Side chains at the interface of a minibinder and a lipocalin-like protein

The target is a lipocalin-like domain-containing protein. The site the binder occupies is made mostly of loops, several of them rich in proline, with some strand and helix residues alongside.

Target sequence: MKLLRLYALAALLGGTVLLPAAAPAQPPTQQAAAQALVGKWRHQTMLRTVDGQALPPQPSGGAGVAEFRSDGTWSMQGPGALSSGTYRWLDAKRIEQTLEQSTSEYEIGEASIRYVKIQGDHLTLTRVQDRKEMDKLMPPATPGTKRPDQMIVTNLFTRLPAD

The starting design is an 88-residue minibinder: DLFPGYIVFVRRFKLVDGETEYVVTIDNKKFLLDVTIEKDEKGNVVNLEFLVIGKPDEKLSREGLFKLLSRFLDKEQIEKVIKTVFGE

In silico complex, binder last:
Amino acid sequence: MKLLRLYALAALLGGTVLLPAAAPAQPPTQQAAAQALVGKWRHQTMLRTVDGQALPPQPSGGAGVAEFRSDGTWSMQGPGALSSGTYRWLDAKRIEQTLEQSTSEYEIGEASIRYVKIQGDHLTLTRVQDRKEMDKLMPPATPGTKRPDQMIVTNLFTRLPAD
Amino acid sequence: DLFPGYIVFVRRFKLVDGETEYVVTIDNKKFLLDVTIEKDEKGNVVNLEFLVIGKPDEKLSREGLFKLLSRFLDKEQIEKVIKTVFGE
Repeated sequence: MKLLRLYALAALLGGTVLLPAAAPAQPPTQQAAAQALVGKWRHQTMLRTVDGQALPPQPSGGAGVAEFRSDGTWSMQGPGALSSGTYRWLDAKRIEQTLEQSTSEYEIGEASIRYVKIQGDHLTLTRVQDRKEMDKLMPPATPGTKRPDQMIVTNLFTRLPAD
Repeated sequence: DLFPGYIVFVRRFKLVDGETEYVVTIDNKKFLLDVTIEKDEKGNVVNLEFLVIGKPDEKLSREGLFKLLSRFLDKEQIEKVIKTVFGE
């Protein structure tokens, strides 16, 4: 049997079925960060800086669990509170989170950027709120108050074991 | 300035249930007071929570707290905040 005829038959059969293309690979550092983010995380502490002034750390006592899933969904569950939505990576260090559902939290449909740092079982999520974002949240001028130009919110988490 | 040396600001959040949440923050490097106030659509206070970290100095006056918080709370509610802040 001639090998060329065998290859010709294989070429005809190969032309009848289209296989799904593999998804494009993410850059190595973004792919590693994306895999490391997936899982459950216990909230430990919130840190805030207002106009460059660090506030005292605000521990949560371990109240609150965030979950990031490989399908691009996230949820946060705490005492009497639940929020959820979607996220996507903008680059190896940043995600965009969108709030789609909340029991008692702020604006649904808003997207915000979080800076992501993962060191082993420690997750840091940092949000920078500029004056424009802060102004959306502030009532008409209240005597004796300021209107900050920037707030940086940093949330510290520890990894929960996989089921 | 109601509280010299402190950063004092208010945030307002519209909630999906028609409630409004106010978070009043008074802070410096050593002290944090967050007063979280939830009001229903009629303006009634339906939840009041306080977070206090550290100790205030003498520039955080009771009179100043009344002036600031009277926009959001009645006298009895403000007294609860004062008791929490000053350990009374």

All structures and all changes in binding described here are computed predictions, and none has been checked by experiment.

In the starting model, the binder's first strand runs along the target, with I7 to F13 in contact. Its other strands face the target's Q53 to Q58 loop, and its first helix reaches the loop around target P143. Each trial places one or more mutations in the reference, meaning the best design so far. Mutations are carried forward only if the variant ranks higher.

Trial 1 makes I7Q in the binder's first strand, where the isoleucine rests against target V50 and Q53. The mutation is predicted to weaken affinity sharply. The variant has no reliable bound model, so its contacts cannot be read. A likely reason is that a polar amide, which needs hydrogen-bond partners, is a poor substitute for a branched hydrocarbon beside a valine.

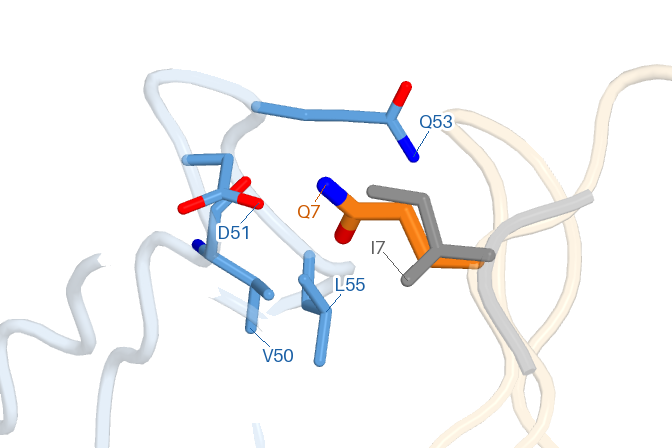
I7Q overlaid on the reference pose near target V50, D51, Q53 and L55, with the old side chain in gray, the new one in orange and target residues in blue. Here and below, any dashes link polar atoms that lie close in one sampled model; some don't hold up in repeat predictions, and the text doesn't count them.

Trial 2 makes E21G in the second strand, at a glutamate with no lasting target contact. The binder bearing E21G is predicted to fall far short of the reference, and its placement is uncertain. Interface contacts do not explain this. Glycine makes a backbone more flexible and is generally unfavorable in strands, so the cost may lie in the binder's own fold.

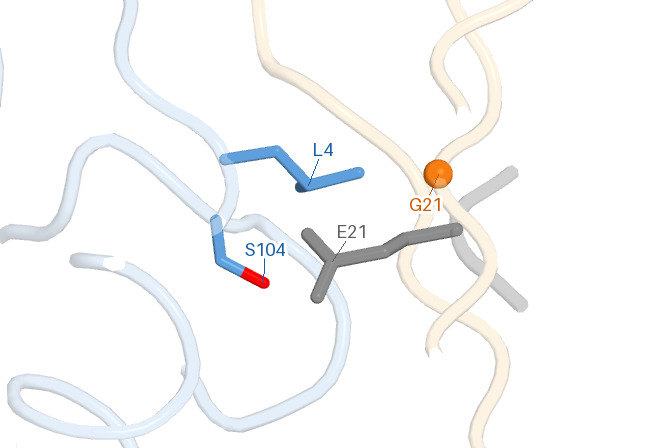
E21G, shown with target L4 and S104.

Trial 3 makes R11W in the first strand. The arginine lies against target L137 and M151, close to the like charge of target R48. Grafting R11W onto the reference greatly loosens its predicted grip, and no dependable pose emerges. Any relief of charge repulsion seems to be outweighed, perhaps because a slender, flexible side chain fits here and a rigid indole does not.

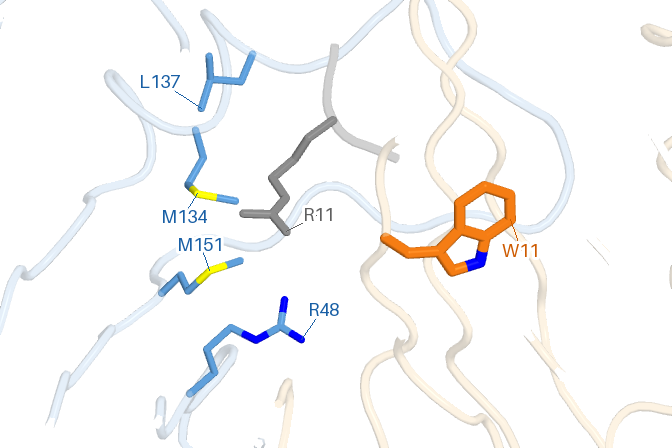
R11W overlaid on the reference pose among target R48, M134, L137 and M151.

Trial 4 makes F9K, replacing a first-strand ring that nestles among target V50, P148 and M151. F9K is expected to impair binding severely. The complex cannot be modelled with confidence, but the chemistry suggests a cause. Lysine gives up the broad aromatic surface and brings a charge into a nonpolar patch, where shedding water is costly.

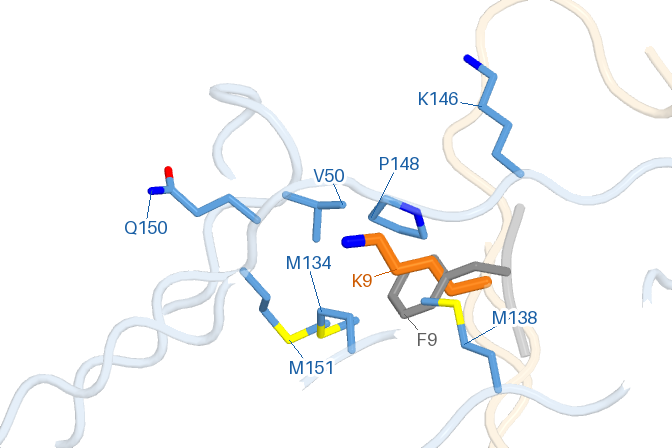
F9K overlaid on the reference pose, with target residues including V50, M138, P148 and M151.

Trial 5 makes R12A. This first-strand arginine forms a backbone-to-backbone hydrogen bond with target L137 and leans on target P139. Predicted affinity drops steeply, leaving no trustworthy bound structure. Alanine can still make backbone hydrogen bonds, so the loss probably involves the side chain, through its cover of the proline or its support of the strand.

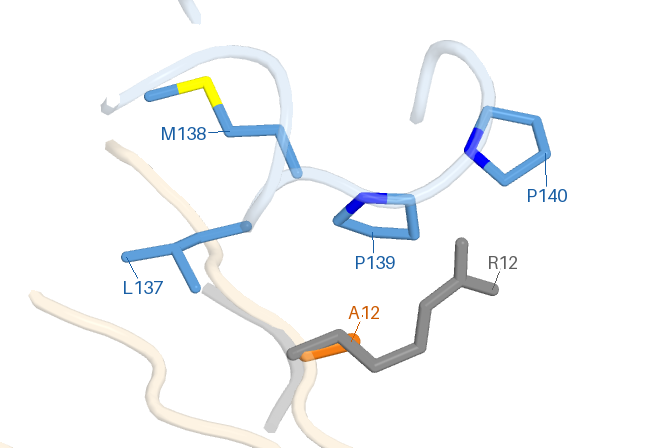
R12A overlaid on the reference pose beside target L137, M138, P139 and P140.

Trial 6 makes I53T in the fourth strand, where the isoleucine touches target P56 and Q58. The binder bearing I53T is predicted to perform much like the reference, so the mutation is not kept. Threonine retains the contact with P56 and loses the one with Q58. Its similar branched shape may preserve the packing that matters here.

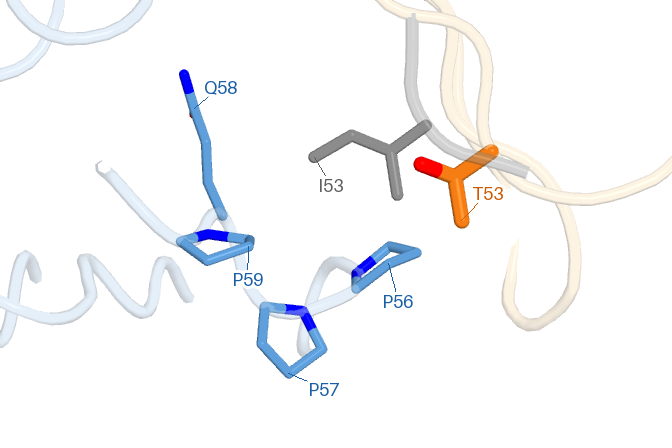
I53T beside target P56, P57, Q58 and P59.

Trial 7 makes V8N. The first-strand valine sits against target T145, and its backbone pairs with that of target K146. With V8N, the modelled hold on the target is far looser and no convincing pose is found. Asparagine favors strands much less than valine does, so it may unsettle the backbone pairing as well as giving up nonpolar contact.

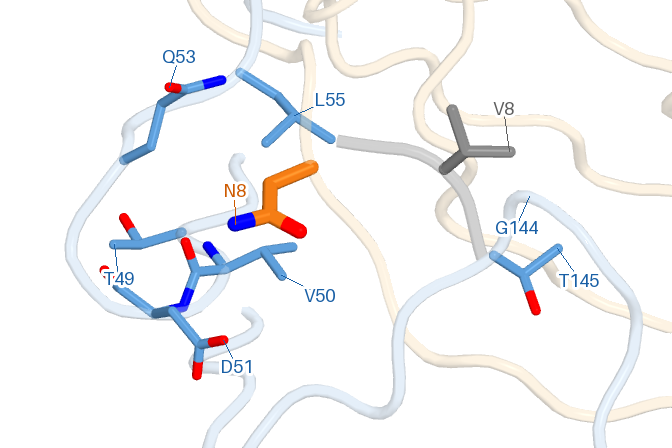
V8N overlaid on the reference pose, with target residues including V50, G144 and T145.

Trial 8 makes K14W further along the first strand, where the lysine only grazes target E105 and Y106. K14W is expected to make little difference to binding and is not carried forward. The new residue's backbone hydrogen-bonds to target S104 and E105. Elsewhere, binder E38 gains a salt bridge with target R5, and binder E49 meets target K2. These gains do not explain the level result, a reminder that added contacts need not make a better design.

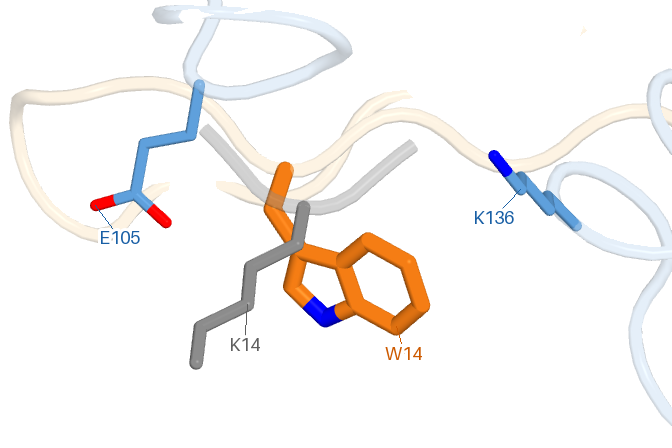
K14W, shown with target E105 and K136.

Trial 9 combines R12K, E19R and L68F. Binder R12 engages target L137 and P139, E19 in the second strand has no regular target partner, and L68 in the first helix brushes target T142, P143 and T145. The combination is predicted to weaken affinity greatly and yields no reliable complex. Given R12A, lysine may be an inadequate stand-in for arginine, but the charge reversal or the bulkier helix residue could equally be responsible.

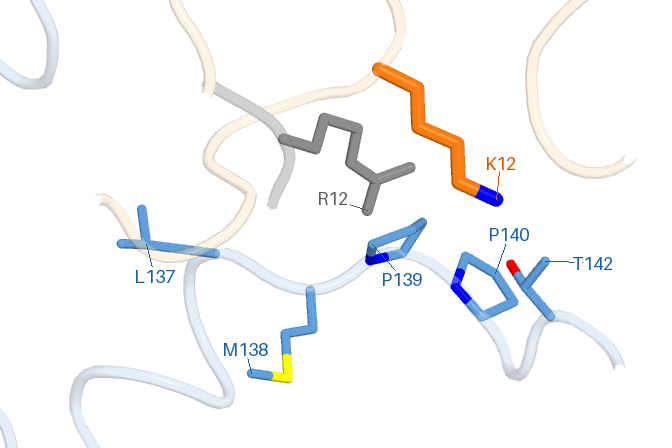
R12K overlaid on the reference pose near target L137, M138, P139, P140 and T142.

Trial 10 combines D17Y, L51T and I53D. Binder D17 is a loop residue without a persistent target contact. In the fourth strand, L51 touches target Q58, and I53 touches target P56 and Q58. This variant is predicted to underperform the reference by a wide margin, with its pose unresolved. Aspartate may suit the strand and the target proline less well than threonine does, although the three effects cannot be separated.

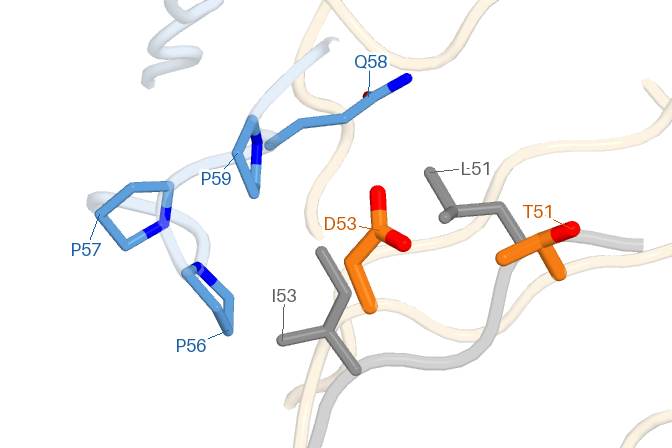
I53D and L51T overlaid on the reference pose along target P56, P57, Q58 and P59.

Trial 11 makes F13A, at a first-strand phenylalanine that contacts target Y106 and L137. Putting F13A into the reference loosens its computed grip drastically, and the binder can no longer be placed reliably. A methyl group presumably cannot fill the space that the ring occupies against these large side chains.

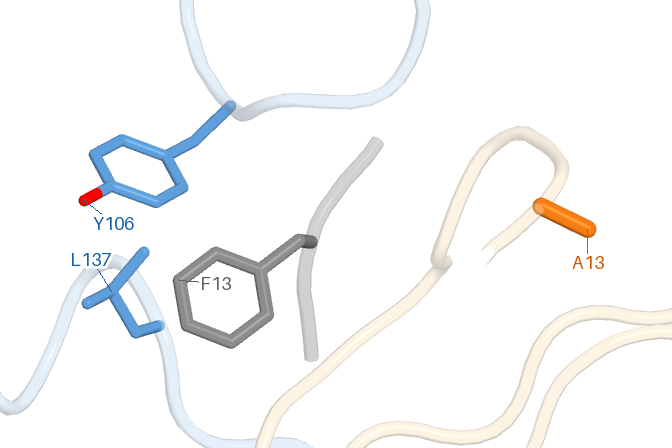
F13A overlaid on the reference pose next to target Y106 and L137.

Trial 12 combines I7L, V16T and R71Q. Binder I7 rests on target V50 and Q53, while loop residue V16 skims target S102 and I108. R71, in the first helix, hydrogen-bonds to the backbone of target A141 and lies against target P143. Together the mutations are expected to impair binding. There is no dependable pose to inspect, and this trial alone cannot assign the loss to any one of them.

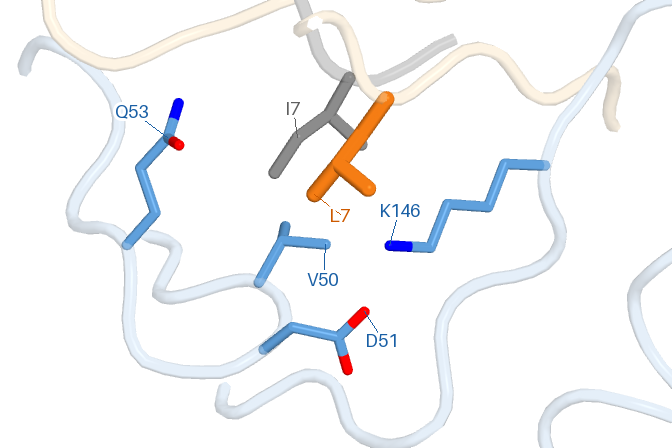
I7L, shown with target V50, D51, Q53 and K146.

Trial 13 makes R71Q alone, replacing the same arginine beside target A141 and P143. Predicted affinity improves, and this variant becomes the reference. Q71 hydrogen-bonds to the backbone of target P143, which suggests that a shorter, neutral side chain is a better match for this loop. The loss in trial 12 therefore probably involves I7L, V16T or both. Grouped mutations can conceal a useful one.

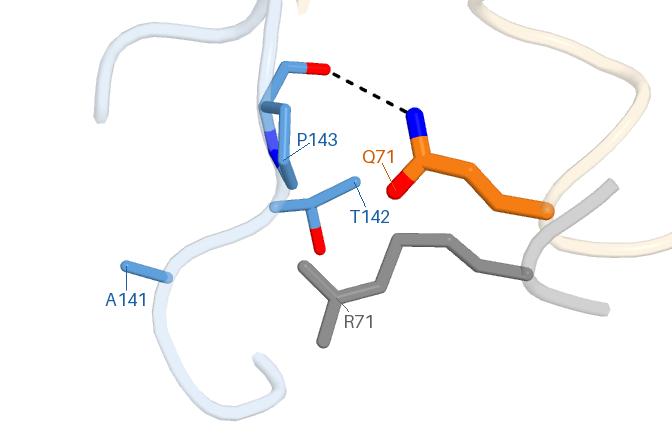
R71Q beside target A141, T142 and P143.

Trial 14 adds D17N, E38D and L51E. Neither D17 in its loop nor E38 in the third strand stays in contact with the target, while L51 lies against target Q58. The binder bearing all three is predicted to outperform the reference and replaces it. E51 now hydrogen-bonds to Q58, D38 makes a glancing contact with target R5, and N17 still has no settled partner. Pairing a carboxylate with the glutamine's amide is a plausible source of the gain, but no variant isolates it.

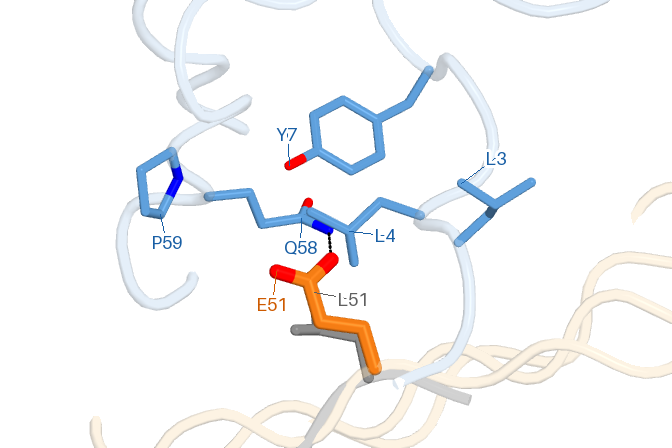
L51E, shown with target L3, L4, Y7, Q58 and P59.

Trial 15 makes F50V in the fourth strand, at a residue with no sustained target contact. F50V is predicted to impair binding and is dropped. The valine does not engage the target either. Elsewhere, binder E49 gains a contact with target K2, and binder V10 loses one with target T145. The effect is probably indirect, as the large ring may support packing within the binder.

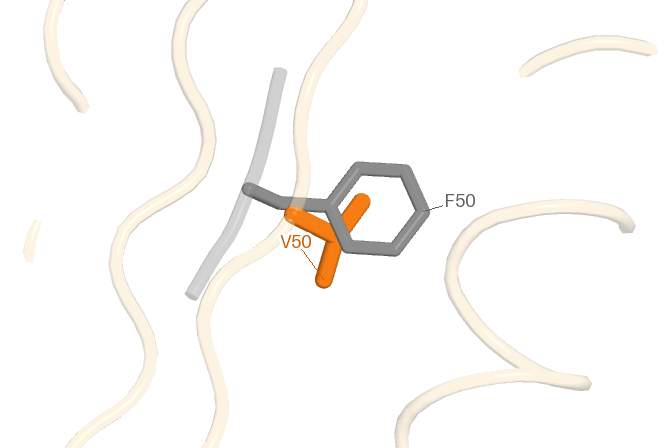
F50V, with no target residue near enough to be drawn.

Trial 16 makes D27A in the second strand. In the current reference the aspartate rests against target L55, without the hydrogen bond to target Q53 seen in the starting model. D27A is expected to improve binding and is kept. Alanine maintains the L55 contact, and the likely benefit is the removal of a charge from beside a nonpolar side chain. The contact between binder V10 and target T145 disappears here too, so its loss alone is unlikely to explain trial 15.

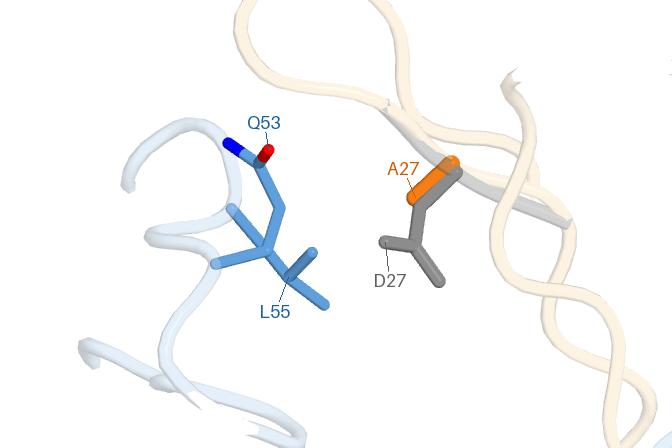
D27A next to target Q53 and L55.

The best design overall carries D17N, D27A, E38D, L51E and R71Q. It ranks far above the starting design in the predictions, and its interface is modelled with confidence.

Final sequence: DLFPGYIVFVRRFKLVNGETEYVVTIANKKFLLDVTIDKDEKGNVVNLEFEVIGKPDEKLSREGLFKLLSQFLDKEQIEKVIKTVFGE

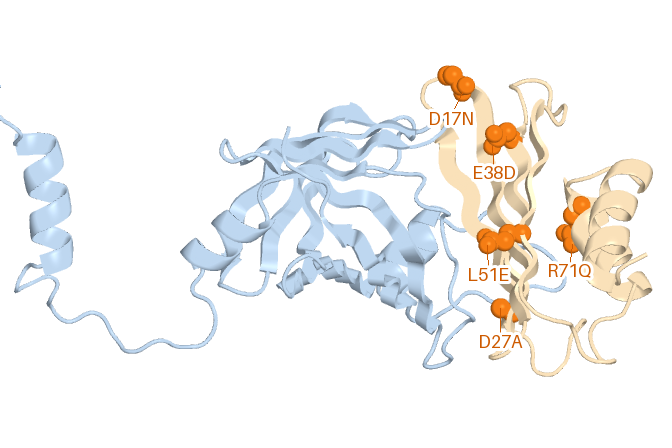
The whole final complex, with the target in pale blue, the binder in pale orange and the side chains that differ from the start as orange spheres.

Against this target, the predictions favor an interface carried by the binder's first strand and the loop that follows it. In the final model, the backbones of binder V8, R12, K14 and V16 pair with those of target K146, L137, E105 and T103, respectively. The favored side chains are branched and nonpolar at binder positions 7 and 8, and aromatic at 9 and 13, where the rings cover target V50, P148 and L137. Arginine is preferred over the replacements tried at 11 and 12, whereas position 14 accepts either lysine or tryptophan.

Around that strand, the predictions favor a small nonpolar residue at binder position 27 against target L55, and a neutral hydrogen-bonding residue at 71 beside target P143. Position 53 accepts isoleucine or threonine against target P56. Glutamate at 51 pairs with target Q58, though its benefit is seen only alongside D17N and E38D. Binder D34, which no trial alters, keeps its salt bridge with target R48. The changes to avoid, by these predictions, are polar or charged residues at binder positions 7 to 9, a bulky ring at 11, and truncation at 12 or 13. Glycine at 21 and valine at 50 are also disfavored, probably because the original residues support the fold that presents the interface.